Biochemist: The minibinder covers a surface of strands, loops and helices on a WGR domain-containing protein, or perhaps one domain of it.

The target is MSGFWNYRVIYCEGKDNESALYQIHEVEYNINGKVTNWSETGAAPFGHTIEELQADSDRLKSAFEKPVLKVVRKQRGYELVEVETGEEAYAEPPTALKG

The starting binder, our first reference, is SEEAIRAAVRLQAQRLKRAVRYALEGRSEAAVEAAGRAFEKVEGVATDPSLSLREIARRLERLEREAEGNGELIEPVKKQFRLFFEIALRILRQ

Predicted complex (target, then binder):
Amino acid sequence: MSGFWNYRVIYCEGKDNESALYQIHEVEYNINGKVTNWSETGAAPFGHTIEELQADSDRLKSAFEKPVLKVVRKQRGYELVEVETGEEAYAEPPTALKG
Amino acid sequence: SEEAIRAAVRLQAQRLKRAVRYALEGRSEAAVEAAGRAFEKVEGVATDPSLSLREIARRLERLEREAEGNGELIEPVKKQFRLFFEIALRILRQ
Repeated sequence: MSGFWNYRVIYCEGKDNESALYQIHEVEYNINGKVTNWSETGAAPFGHTIEELQADSDRLKSAFEKPVLKVVRKQRGYELVEVETGEEAYAEPPTALKG
Repeated sequence: SEEAIRAAVRLQAQRLKRAVRYALEGRSEAAVEAAGRAFEKVEGVATDPSLSLREIARRLERLEREAEGNGELIEPVKKQFRLFFEIALRILRQ
């Protein structure tokens, strides 16, 4: 588990009879802040205590503090880009990982 | 159904990954690496479409014993693995 992660909002286009939707996903980054992976489905909060559930729920809300992403097909496979700018998704590494 | 059971086990592995990440906040690089190696073994079994449900259960039982005896795993991480194995094996033994 090198690198770091956060929650991000991902805009997903619908299929034939489905509408498009926004979901919060887990997104993983390398030590340089470049996306390396993300959860296939939207995240739901959970915990083994009510306090853990509340903390996870609070952290999910932080996804709204960053730009909305979408998945795009590139030559090398799929990437996450910002919906508004088209720029590749990025997150500033936490201080412990900066080097 | 078998497909539903597989999906439920995969969901538990995703939950384990998140729980382990929380347990590792502020911990040493060695603790993070040990937890990562242990989790990769679980993820490999939980997501392998070629394994029967019986094979998944057998391998998870082996990994349960390995995690419990793994001195490189800090106790908060071992607790999360313990909870995962309890739930996942219950799902598989239905």

How do they meet?

Structural biologist: All structures and effects here are predictions, with no binding measurements behind them. The binder's first helix lies against the target's aromatic W5, Y7 and F46 and acidic E26, E28 and D56. Its second helix meets the target's N-terminus, and its fourth reaches target H48.

Biochemist: Take R18K, E25N and F39I. Binder R18 bridges to target E26 and D56, hydrogen-bonds to Y7 and the A44 backbone, and rests on F46. Binder E25 pairs with target R59, and F39 touches target M1.

Structural biologist: Predicted binding is much weaker, with no reliable placement. Lysine probably cannot reproduce arginine's spread of hydrogen bonds, and asparagine lacks glutamate's charge.

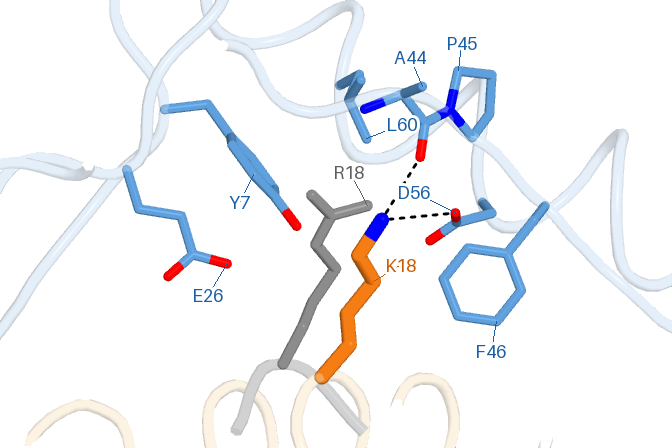
R18K near target Y7, E26 and D56, with the old side chain gray, the new orange and target residues blue. Here and below, any dashes link polar atoms that lie close in one sampled model; the discussion ignores those that don't recur across predictions.

Biochemist: What about K17R, R21K and L24I in the first helix? K17 pairs with target E28, R21 with E26 and E28 while lying on W5, and L24 grazes target M1.

Structural biologist: A large predicted gain makes this candidate the reference. The salt bridges persist, and I24 sits against target M1. Binder R18 also nestles against target E26, and E25 hydrogen-bonds to target W5. The fit may be snugger with the charges preserved, though no edit is isolated.

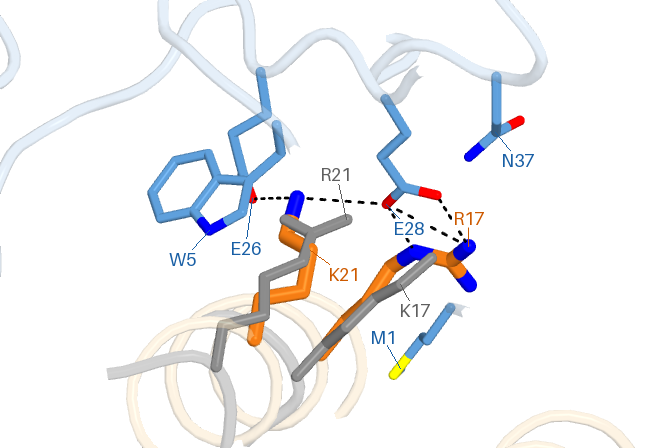
R21K and K17R near target W5, E26 and E28.

Biochemist: And R15E, I24L and E25R? R15 rests on target F46, I24 on M1, and loop residue E25 engages target W5 and R59.

Structural biologist: The predicted effect is strongly negative, and the binder's position is uncertain. The charge reversals plausibly put arginine opposite target R59 and an acid near an acidic patch.

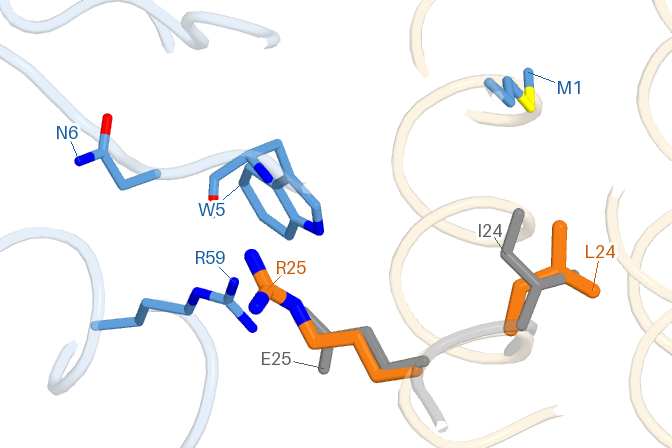
E25R and I24L, laid onto the reference pose, near target M1, W5 and R59.

Biochemist: Consider E25S, V32A and F39E. E25 pairs with target R59; in the second helix, V32 brushes target M1 and S2, and F39 contacts M1.

Structural biologist: This candidate is predicted to bind far more weakly, without a dependable pose. Serine cannot form the salt bridge, and glutamate probably suits methionine poorly.

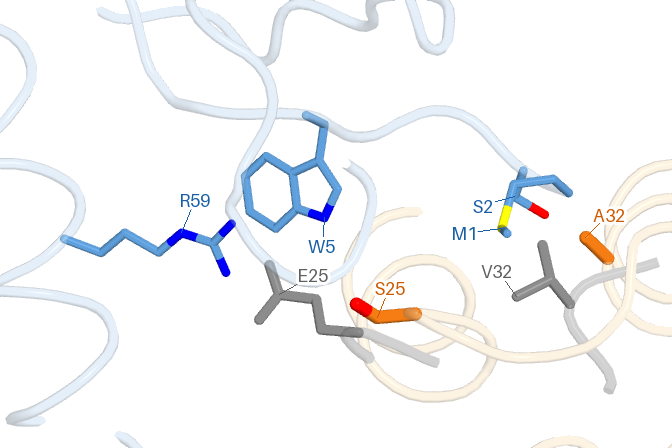
E25S and V32A near target M1, S2 and R59.

Biochemist: What do R17N and R18S do? These arginines pair with target E28, and with E26 and D56, respectively.

Structural biologist: They bring a large predicted loss and no convincing complex. Short, neutral side chains presumably leave those acids without their partners.

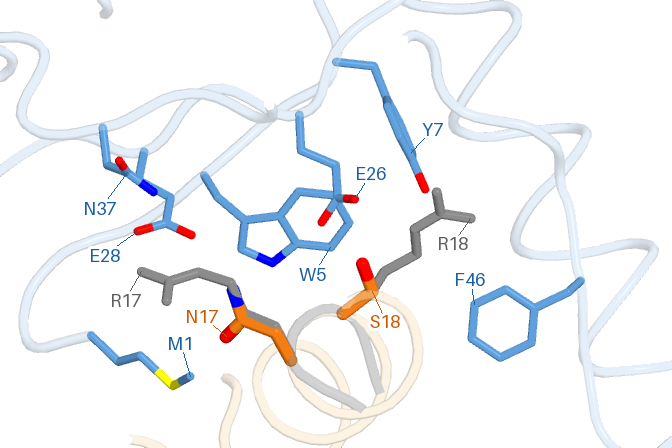
R18S and R17N, laid onto the reference pose, near target Y7, E26 and E28.

Biochemist: How about R15N, R17K and K21R? R15 touches target F46, R17 pairs with E28, and K21 with E26 and E28.

Structural biologist: Predicted binding is far weaker. The edited positions keep their partners, but binder R18 packs less against target E26, and binder E25 loses its W5 bond. Restoring the starting residues at 17 and 21 may undo the snugger fit, though R15N could contribute.

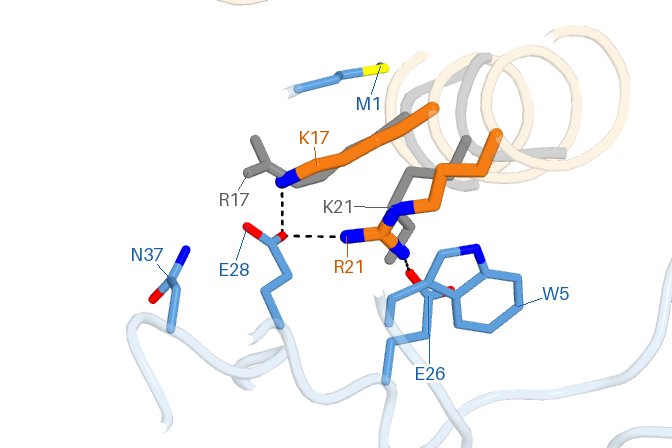
K21R and R17K near target W5, E26 and E28.

Biochemist: Then R15M and E25V, where R15 meets target F46 and E25 holds W5 and R59?

Structural biologist: The predicted loss is large, leaving no trustworthy pose. Methionine could plausibly lie against an aromatic ring, but valine offers neither of glutamate's polar interactions.

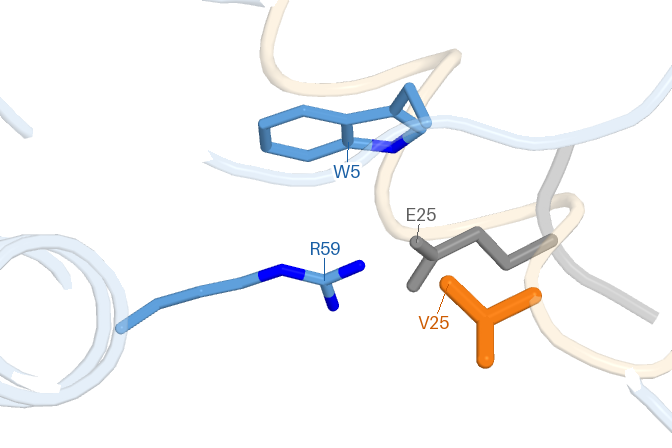
E25V near target W5 and R59.

Biochemist: Take R17T, R18K and V32W. The arginines pair with the target's acids, and V32 skims target M1 and S2.

Structural biologist: The predicted effect is sharply negative. T17 loses target E28; K18 keeps much of arginine's network but not the E26 salt bridge. W32 contacts target M1, G3, F4 and W5, while binder V20 and I24 leave M1, and E25 loses its W5 bond. The missing bridges may outweigh the added surface.

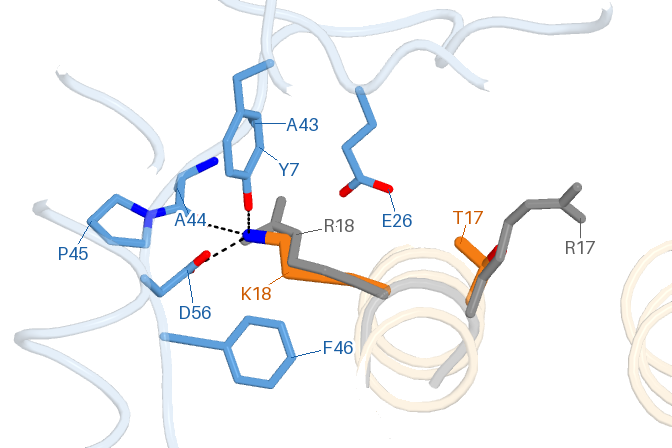
R18K and R17T near target Y7, E26 and D56.

Biochemist: What of R17L, K21N and F39L? R17 and K21 share target E28, and F39 leans on target M1.

Structural biologist: Much weaker predicted binding, with the placement unresolved. Stripping both positive charges from beside target E28 is a likely cause.

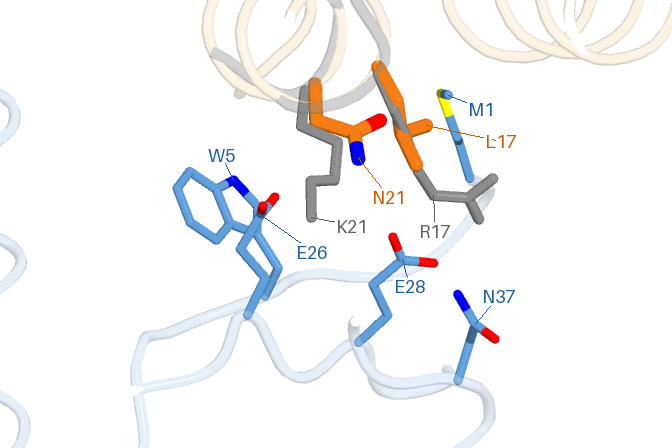
K21N and R17L, laid onto the reference pose, near target W5, E26 and E28.

Biochemist: And K21R with L83H? K21 bridges target E26 and E28, and L83, in the fourth helix, touches target H48.

Structural biologist: It is predicted to bind more weakly. H83 still meets target H48, and R21 gains M1 but loses the E26 bridge. Arginine makes that bridge in the starting design, so it can fit here; the more polar histidine may share responsibility.

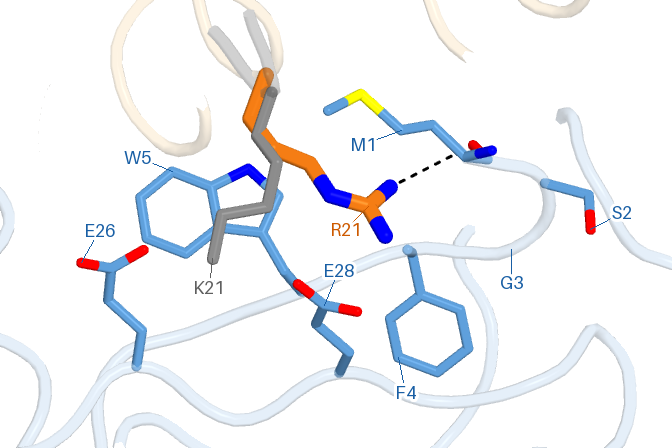
K21R near target M1, W5, E26 and E28.

Biochemist: Consider R15Y and R17M, replacing arginines that meet target F46 and E28, respectively.

Structural biologist: A large predicted loss follows. Y15 keeps the F46 contact, but M17 only grazes E28. Length without charge seems insufficient beside that acid.

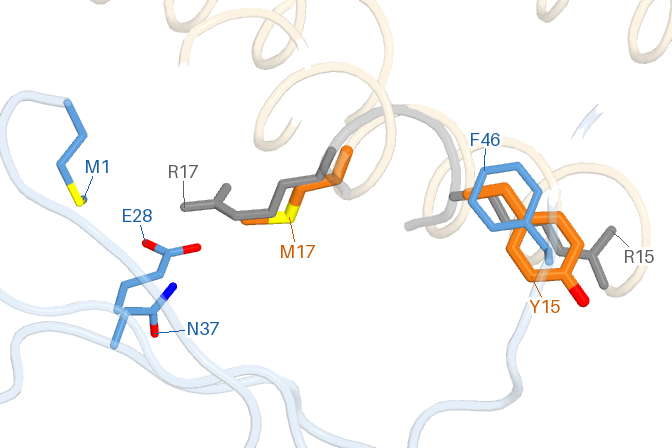
R17M and R15Y near target E28 and F46.

Biochemist: How do K21I, Q80K and L83I fare? K21 lies on target W5 and pairs with E26 and E28; Q80 brushes target H48, which L83 also contacts.

Structural biologist: Predicted binding is far weaker, and no clear pose emerges. Isoleucine at 21 offers the acids no charge, which may be the main cost.

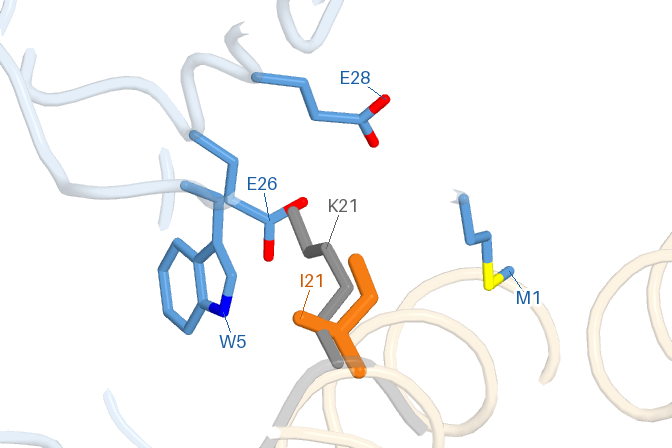
K21I near target W5, E26 and E28.

Biochemist: What about R18V and G36K? R18 has its polar network around target E26 and D56, and G36, in the second helix, is just within reach of target M1.

Structural biologist: The predicted effect is strongly negative. V18 touches target E26 and F46 without polar bonds, and K36 finds no steady partner. Binder R17 switches from target E28 to E26, Q14 bonds to target T41, and V20 and I24 leave M1. Packing alone apparently cannot replace arginine's network.

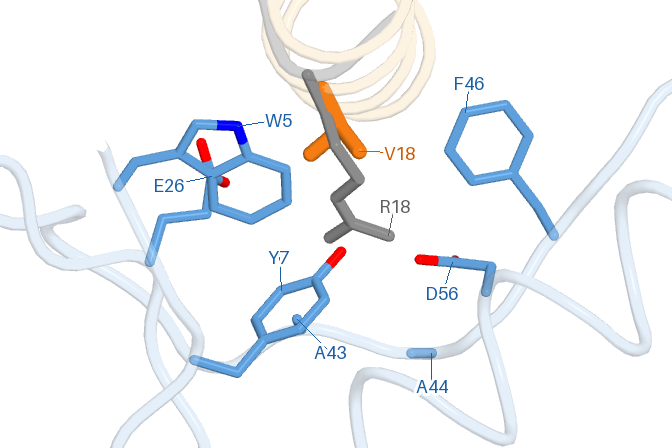
R18V near target Y7, E26, F46 and D56.

Biochemist: Take Q14N, R18L and V20I, all in the first helix. Q14 skims target T41, R18 bridges E26 and D56, and V20 touches M1.

Structural biologist: This candidate is predicted to bind much more weakly, with no credible placement. Leucine probably fits badly in so polar a site.

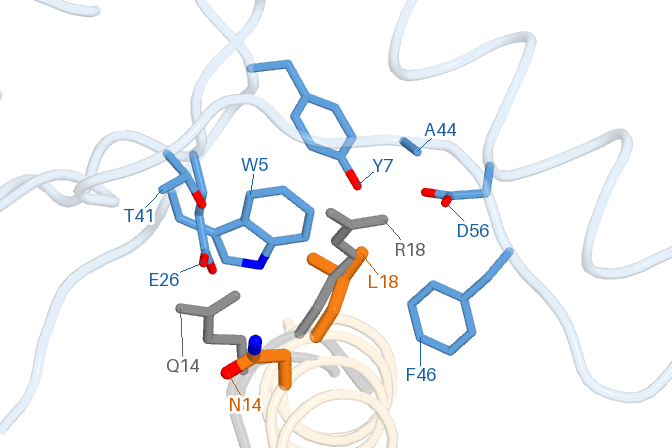
R18L and Q14N near target Y7, E26, T41 and D56.

Biochemist: And K21L with E25N? K21 pairs with target E26 and E28, and E25 with target R59.

Structural biologist: The predicted loss is large and the pose uncertain. Neither replacement can make those salt bridges, a likely explanation.

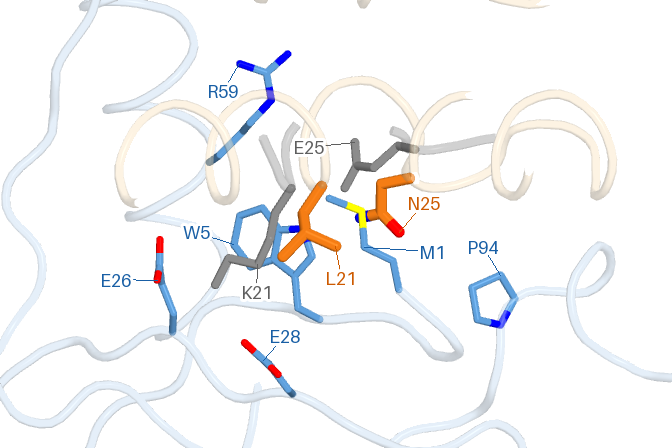
K21L and E25N near target E26, E28 and R59.

Biochemist: What happens with E25Q and G36N? E25 engages target W5 and R59, while G36 lightly touches M1.

Structural biologist: Predicted binding is much weaker, again without a reliable pose. Glutamine keeps glutamate's shape, suggesting that charge matters, but a side chain at 36 might also crowd the site.

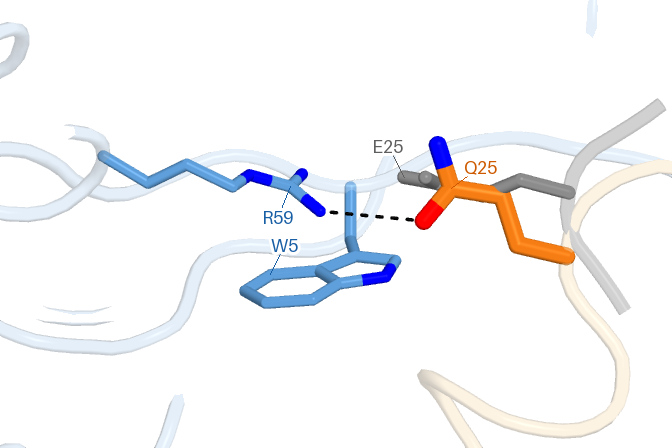
E25Q near target W5 and R59.

Biochemist: Consider V32W and Q80Y. V32 grazes target M1 and S2, and Q80 grazes target H48.

Structural biologist: Predicted binding is stronger, and this candidate becomes the reference. W32 lies against target S2, G3, F4, I31 and L97; Y80 meets H48 and E52, hydrogen-bonding to the latter. Binder K21 and I24 gain N-terminal contacts, though E25 loses its W5 bond. The rings probably fill unused space, this time with the salt bridges intact, but their contributions cannot be separated.

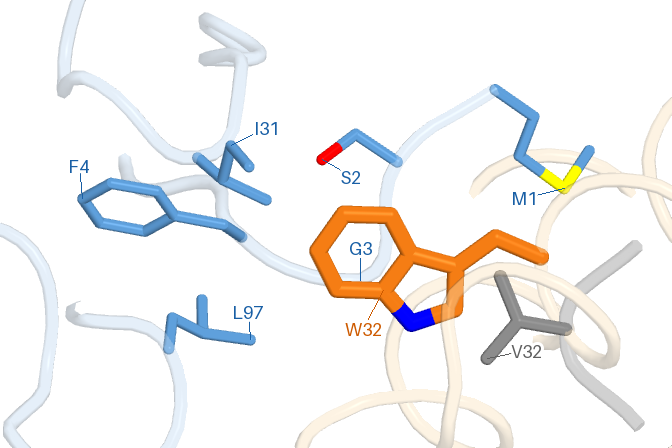
V32W near target S2, G3, F4, I31 and L97.

Biochemist: How about R17T, K21L and L83H? R17 and K21 touch target M1 and pair with E28, K21 also with E26, and L83 meets target H48.

Structural biologist: The predicted effect is strongly negative. The pose shifts, T17 has no steady partner, and binder V20 and I24 leave target M1. L21 contacts target W5, E26 and E28, with a backbone hydrogen bond to W5; H83 stays on H48, and binder Q14 bonds to target T41. These contacts apparently cannot replace the salt bridges.

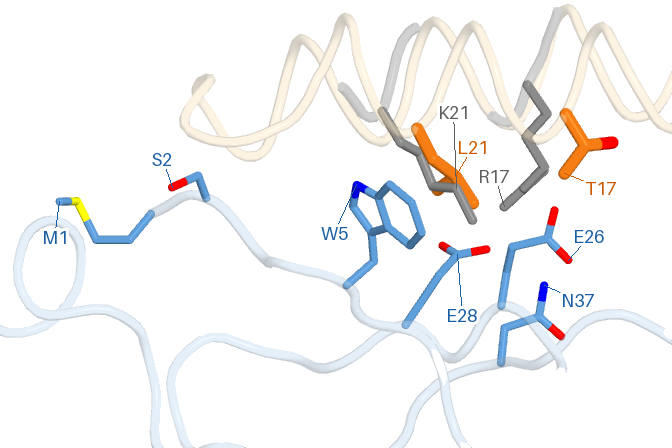
K21L and R17T near target W5, E26 and E28.

Biochemist: Which design is best overall?

Structural biologist: The one carrying K17R, R21K, L24I, V32W and Q80Y. It is predicted to bind far more tightly than the start, with a confidently modelled interface.

Its sequence is SEEAIRAAVRLQAQRLRRAVKYAIEGRSEAAWEAAGRAFEKVEGVATDPSLSLREIARRLERLEREAEGNGELIEPVKKYFRLFFEIALRILRQ

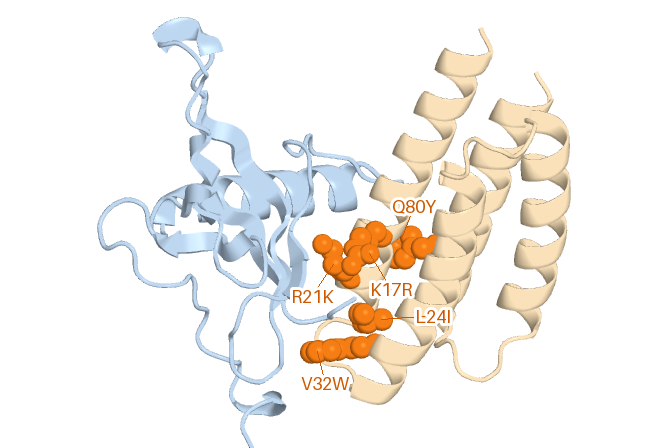
The final complex, with the target pale blue, the binder pale orange and side chains differing from the start as orange spheres.

Biochemist: So what does this target want?

Structural biologist: The predictions favor a charged center: binder R18 between target E26 and D56, R17 and K21 facing E28, K21 also reaching E26, and E25 opposite target R59. Binder R15 rests on target F46, and the unedited Y22 meets target W5, D56 and R59. Around these, they favor hydrophobic V20, I24 and F39 on target M1, L83 on H48, and large aromatics at binder 32 and 80. They disfavor removing the charge at binder 17, 18, 21 or 25, and even lysine at 18 appears only in candidates with predicted losses. Because the edits always come in groups, each single-position preference remains an inference.